# A nanobody against a pyridoxamine 5'-phosphate oxidase N-terminal domain-containing protein

Target sequence: MGIKLTKSDITFIKQLPIGRLATATEDCEPIVRPVWPVFDGVYVYIASDPDTPKLEQIESNPQVSIVFDDYDPNNWSNIKGVRIQGEAELLWNGEEYRYAHDLLKEKYPEYRTEEGGWKEGDLPIIKITPTFVNRWSSGSSWKK

Starting nanobody, numbered sequentially along the chain: EVQLVESGGGLVQAGGSLRLSCVASGIIVKLYSLAWYRQPPGNERDWVATIAFRSEEYADSVKGRFTVSRDNAKNTLYLQMNSLEPEDTATYYCWDIIRDIWGQGTLVTVSS

Modelled complex:
């Protein structure tokens, strides 16, 4: 069961090319790194190189968090952030994989190039099902 | 580019049913993630339902009464509205979430 994000959350996330994905080791040590996520209004999808530590971490502990932020250090009255917590799973092939692959290619021109692209099965796609959303901004509340 | 056109709105008595359609035109082969929103008179636009990959989600106020579906061969999104109440009166919009494209809306009026 996913959690609904607002139109404002979706719009904010769509404009940002980079999110910061947190995973945990088996011993509950937190690790965070930048990722290239696409959000379809229900799920977050992220392509990952194979054989990276985050894949093992997700397989052992599917609880993840991803944060998006737009902070302007020259204008503190104009900062926004959204954190999505959720459960991750890995897609390797199939209909949902191809769906997510198409979405990623629509968002990221690099994934449409010969060097940046890939074939189904070459690498996994991380699927995050949101379970909690937190948002913040300076000044006014988020518009819904 | 892509345009979305809603239809099927109209005047209906409380307790009645309507089916809205949202048809994509242009050079679009696939509809990915689509949502219905509604704007009651004098109010802000509220989320109604979303359909994504094999997943459907509904606002609490419509759950059990409204059903979203799609026909990919016809590039069409549907909203089946049953047990309509006067509070469902609004202009209904469809939204292609990925492409950020909205339709122009179709008015639904539910009389008591």
């Amino acid at each position: 069961m996913g959690i609904k994000l607002t139109k404002s959350d979706i719009t904010f996330i769509k404009q940002l090319p980079i999110g910061r994905l947190a995973t945990a080791t088996e011993d509950c040590e937190p690790i965070v790194r930048p990722v290239w996520p696409v959000f379809d209004g229900v799920y977050v999808y992220i392509a990952s190189d194979p054989d990276t530590p985050k894949l093992e971490q997700i397989e052992s502990n599917p609880q993840v968090s991803i944060v998006f932020d737009d902070y302007d250090p020259n204008n503190w009255s104009n900062i926004k952030g959204v954190r999505i917590q959720g459960e991750a799973e890995l897609l390797w092939n199939g209909e949902e994989y191809r769906y997510a692959h198409d979405l990623l290619k629509e968002k990221y021109p690099e994934y449409r190039t010969e060097e940046g692209g890939w074939k189904e099965g070459d690498l996994p796609i991380i699927k995050i099902t949101p379970t909690f959303v937190n948002r913040w901004s300076s000044g006014s509340s988020w518009k819904k | 580019e892509v345009q979305l056109v809603e239809s099927g709105g109209g005047l209906v008595q409380a307790g009645g049913s309507l089916r809205l359609s949202c048809v994509a035109s242009g050079i679009i082969v696939k509809l990915y993630s689509l949502a219905w929103y509604r704007q009651p008179p004098g109010n802000e636009r509220d989320w109604v339902a979303t359909i994504a990959f094999r997943s459907e989600e509904y606002a609490d106020s419509v759950k059990g009464r409204f059903t979203v579906s799609r026909d990919n061969a016809k590039n069409t999104l549907y909203l089946q509205m049953n047990s309509l109440e006067p509070e469902d009166t609004a202009t209904y919009y469809c939204w292609d979430i990925i492409r950020d494209i909205w339709g122009q809306g179709t008015l639904v009026t539910v009389s008591s």

All structures and changes in binding were computed, and none was checked by experiment.

## CDR contacts with the target's helices and loop

The first step changed the binder's F to Q at position 53 and D to E at position 100, and predicted affinity fell sharply. In CDR2, F53 had rested against the target's helical residues E95, E96 and Y99, while D100 in CDR3 met target K14. The variant could not be placed reliably, and the starting design remained the incumbent.

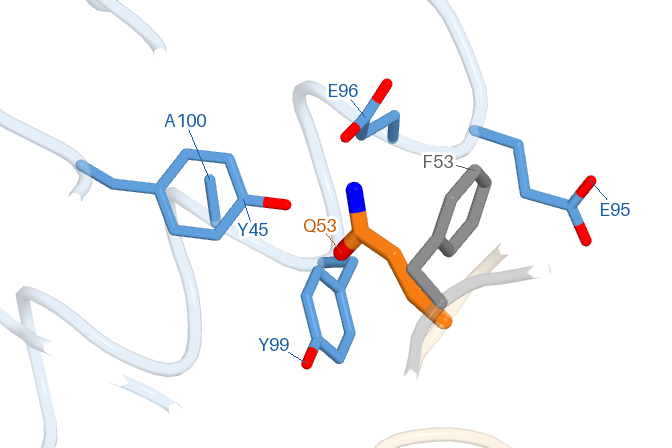
F to Q at position 53, overlaid on the earlier pose near target E95, E96 and Y99, with the old side chain gray, the new orange and target residues blue. Here and below, any dashes link polar atoms that lie close in one sampled model; the text follows the consensus of the predictions, so the two can differ.

Changing S to R at position 33, in CDR1, made the modelled interface deteriorate badly. Serine had hydrogen-bonded to the backbone of D40 in a target loop. Arginine was probably too large for this site, although no dependable pose emerged to confirm that.

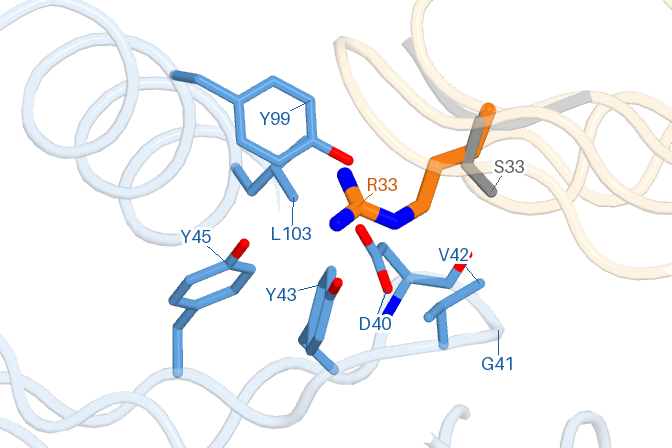
S to R at position 33, overlaid on the earlier pose beside target D40, G41 and V42.

A steep fall in predicted affinity followed Y to I at position 32 with W to Y at position 95. The binder's Y32 had covered target Y99, D102, L103 and E106, and its W95 lay against target K7 and I10. With the variant's placement uncertain, the two effects could not be separated.

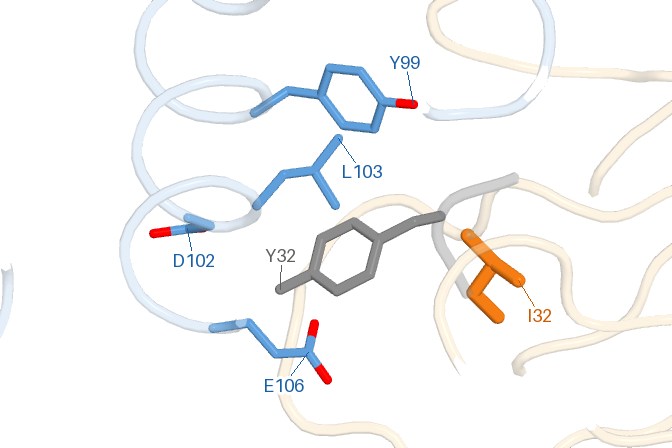
Y to I at position 32, with target Y99, D102, L103 and E106.

Pairing F to Y at position 53 with W to R at position 95 also lowered predicted affinity greatly, leaving no trustworthy pose. Replacing tryptophan with a positive charge beside target K7 may have been costly, but that mutation was not tested alone.

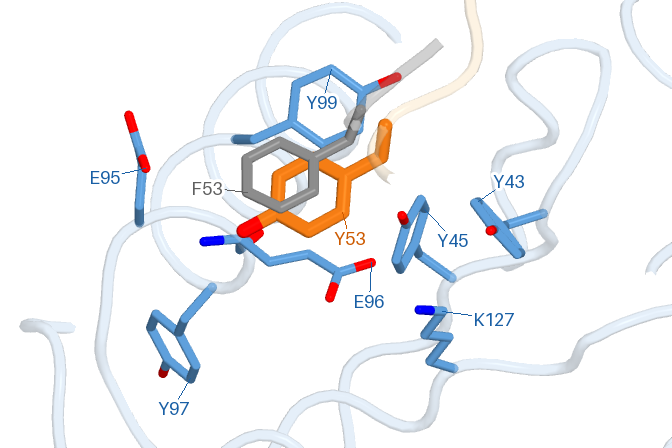
F to Y at position 53, overlaid on the earlier pose near target E95, E96 and Y99.

The modelled interface deteriorated with F to I at position 53 and R to T at position 54. This removed both an aromatic ring and the charge that had formed a salt bridge with target E95. Either loss could have mattered, and the new arrangement was unresolved.

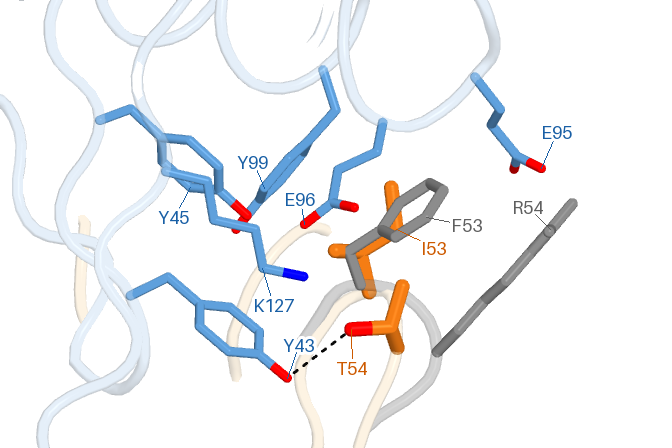
F to I at position 53 and R to T at position 54, with target E95, E96 and Y99.

In CDR3, I to V at position 97 and I to K at position 98 brought a large drop in predicted affinity. I97 had touched target G41, and I98 target D40 and L103. Lysine may have suited the hydrophobic L103 poorly, though the complex was too uncertain to tell.

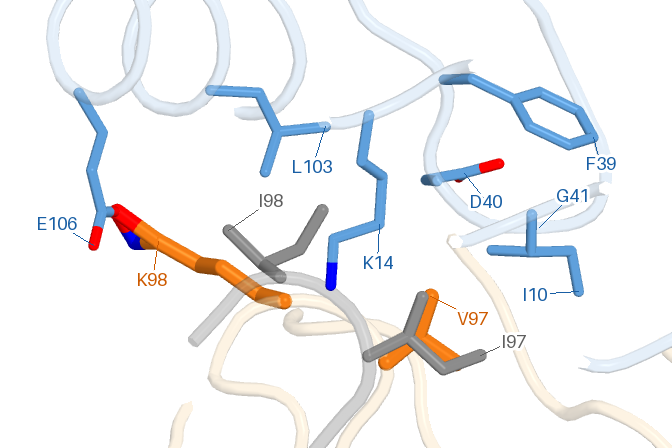
I to V at position 97 and I to K at position 98, with target D40, G41 and L103.

Predicted affinity again fell heavily with T to H at position 50 and D to W at position 100. T50 had only grazed target V42, while D100 lay against target K14. No reliable pose was found, perhaps because of the added bulk.

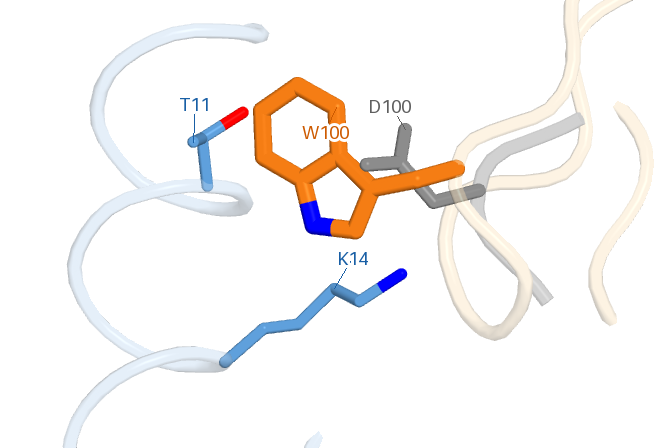
D to W at position 100, overlaid on the earlier pose near target T11 and K14.

## CDR1 and CDR2 around target V42, Y43 and Y99

With I to G at position 28 and S to T at position 55, predicted affinity rose greatly, and the variant became the incumbent. Serine had simply rested on target Y43, whereas threonine also hydrogen-bonded to it and reached target V42, plausibly helped by its extra methyl group. Binder E57 gained contact with V42 too, although I97 left target G41 and binder R99 lost its salt bridge to target E106. Position 28 made no lasting contact in either form, but an effect of glycine on CDR1's shape could not be excluded.

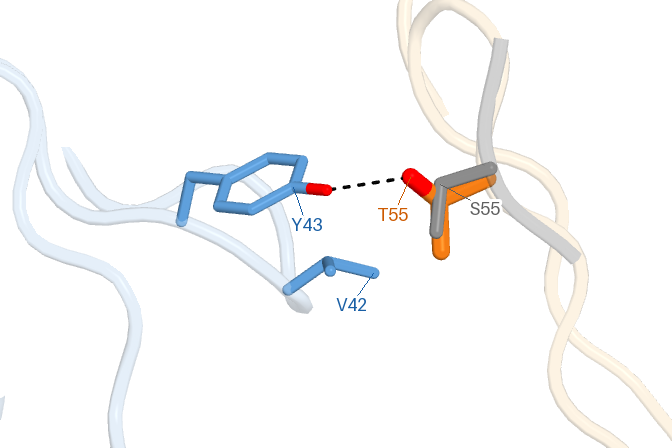
S to T at position 55, with target V42 and Y43.

Next came A to F at position 52 and F to W at position 53, and the modelled interface deteriorated severely. The original residues had fitted against target V42 and the helix bearing Y99, respectively. Enlarging both may have overcrowded CDR2, for which no credible placement remained.

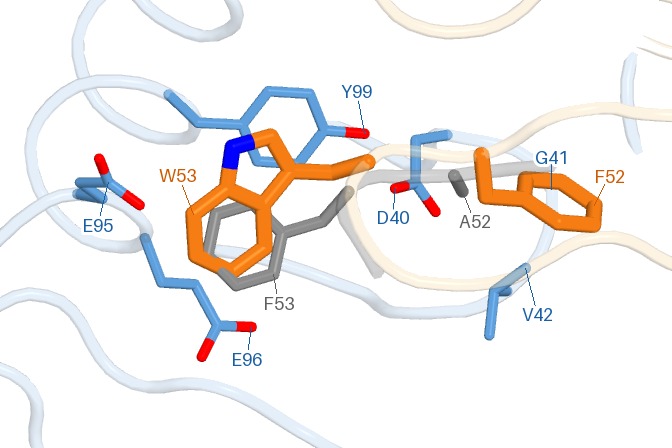
A to F at position 52 and F to W at position 53, with target V42, E95, E96 and Y99.

The single mutation Y to L at position 32 raised predicted affinity and was carried forward. Leucine kept the contacts with target Y99 and L103 but gave up those with D102 and E106, while binder R99 regained its salt bridge to E106. A compact hydrophobic side chain apparently sufficed here, and may have left more room for the arginine.

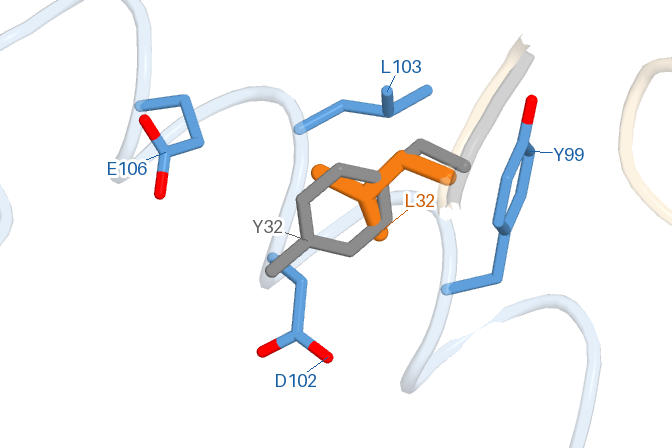
Y to L at position 32, with target Y99, D102, L103 and E106.

Changing T to I at position 50 left predicted affinity essentially unchanged, so the incumbent stood. Isoleucine sat more fully against target G41 and V42. However, binder E57 lost its V42 contact and binder K63 approached the like-charged target K4, possibly cancelling any benefit.

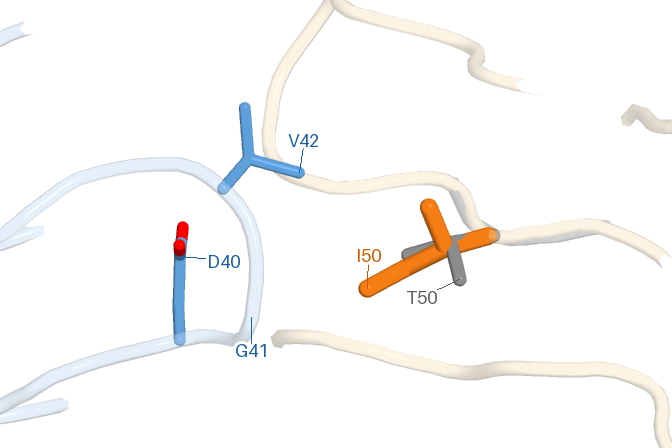
T to I at position 50, with target D40, G41 and V42.

The modelled interface improved with R to K at position 54 and E to L at position 57, and both entered the incumbent. Lysine preserved the salt bridge to target E95, and leucine the contact with target V42. The unchanged partners did not explain the gain, although leucine is chemically a better neighbour for valine than glutamate is.

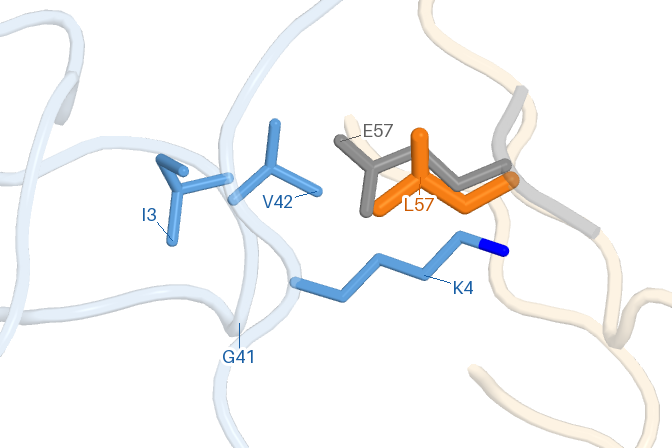
E to L at position 57, with target I3, K4, G41 and V42.

## In and around the site on target helix E95 to E106

Reverting L to Y at position 32 and K to R at position 54 lowered predicted affinity. Arginine still paired with target E95. Tyrosine added target D102 to leucine's contacts, which now included E106, but binder R99 lost its salt bridge. This agreed with the earlier preference for leucine.

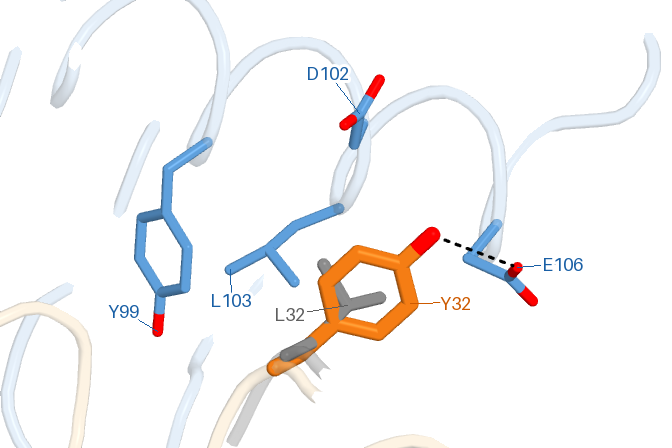
L to Y at position 32, with target Y99, D102, L103 and E106.

Predicted affinity fell steeply after F to E at position 53 and K to D at position 54. E53 still touched target Y99 but brought a negative charge close to target E95, and D54 lost the salt bridge without finding another partner. This acidic stretch of helix probably repelled the new carboxylates.

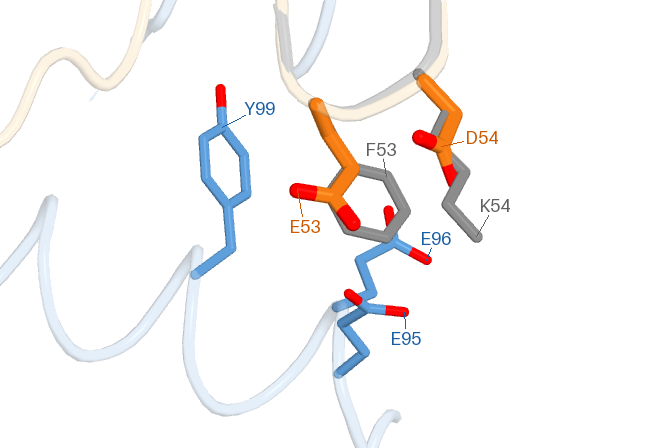
F to E at position 53 and K to D at position 54, with target E95, E96 and Y99.

On its own, L to M at position 32 caused a marked deterioration of the modelled interface. Methionine held none of leucine's contacts steadily. Binder K30 also lost its salt bridge to target D102, and I98 its contact with target E106. Hydrophobicity alone seemed insufficient, perhaps because the flexible, unbranched chain fitted less well.

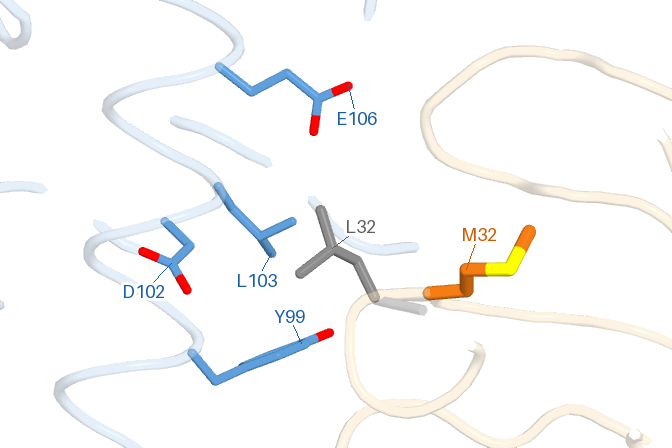
L to M at position 32, with target Y99, D102, L103 and E106.

The charge reversal E to K at position 56 made no appreciable difference to predicted affinity and was not retained. Neither side chain engaged the target consistently, which probably explained the tolerance.

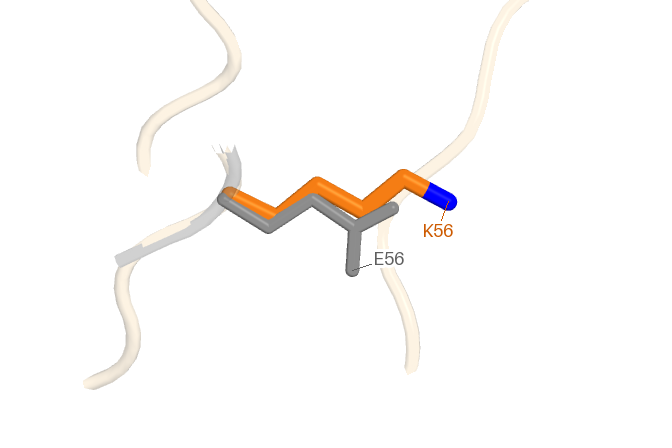
E to K at position 56, with no target residue near enough to draw.

Combining F to Y at position 53 with T to K at position 55 reduced predicted affinity substantially. Tyrosine kept the ring's contacts and added a hydrogen bond to the backbone of target E96. Lysine stayed against target V42 and Y43 but lost the hydrogen bond to Y43, while binder L32 left target E106. Those losses may have outweighed the new bond, though neither mutation was isolated.

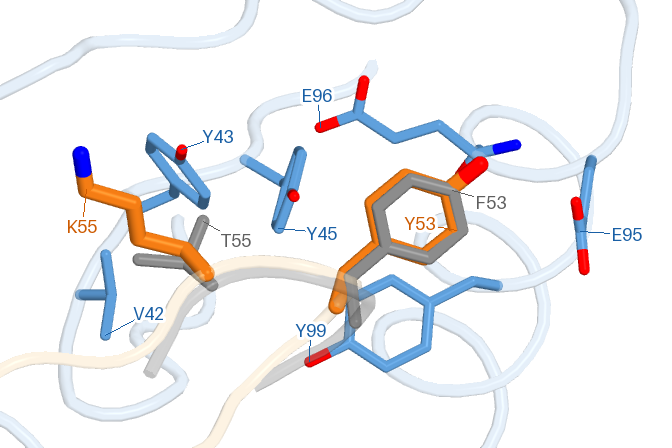
F to Y at position 53 and T to K at position 55, with target V42, Y43, E96 and Y99.

With L to Y at position 32 and E to L at position 56, the modelled interface deteriorated. Position 56 still had no stable partner, while tyrosine again extended to target D102. Tyrosine was the likelier cause, although this time binder R99 kept its salt bridge, so that bridge could not fully explain leucine's advantage.

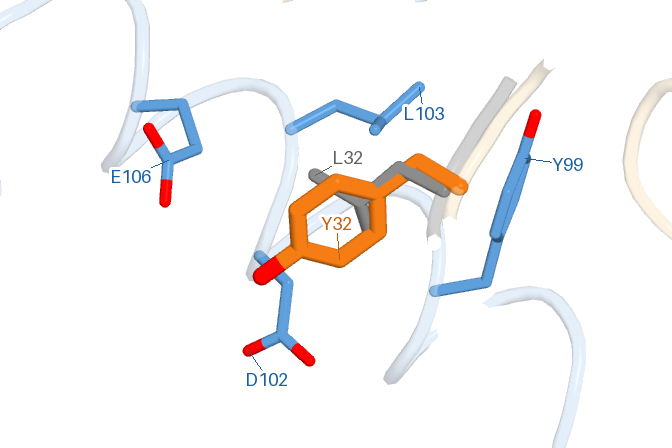
L to Y at position 32, beside target Y99, D102, L103 and E106.

## The interface as a whole

The best design carried G28, L32, K54, T55 and L57. Its predicted affinity was far above that of the starting nanobody, and its interface was modelled with confidence.

Final sequence: EVQLVESGGGLVQAGGSLRLSCVASGIGVKLLSLAWYRQPPGNERDWVATIAFKTELYADSVKGRFTVSRDNAKNTLYLQMNSLEPEDTATYYCWDIIRDIWGQGTLVTVSS

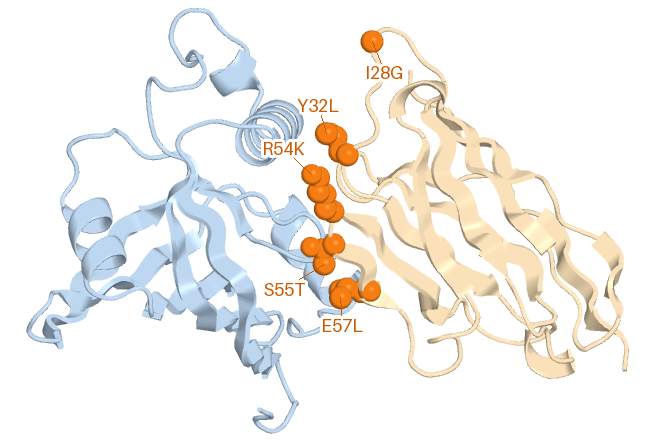
The final complex, with the target pale blue, the binder pale orange and side chains that differ from the start as orange spheres.

Along the target's acidic helix, the predictions favored nonpolar side chains flanked by positive charges. Leucine at binder position 32 covered target Y99 and L103, phenylalanine at 53 also met Y99, and binder K30, K54 and R99 paired with target D102, E95 and E106, respectively. At the target's loop from D40 to Y43, they favored small residues at binder positions 33 and 52, a hydrogen-bonding threonine at 55 and leucine at 57. Binder W95, I97 and I98 supplied further hydrophobic packing, with W95 against target K7 and I10. Apart from those at 32 and 33, these preferences rested on paired mutations or on contacts alone.

The predictions disfavored arginine at 33, methionine or tyrosine at 32, and an acidic pair at 53 and 54. Every step that replaced F53 or W95 lowered predicted affinity, always alongside another mutation, whereas isoleucine at 50 and lysine at 56 were tolerated without benefit.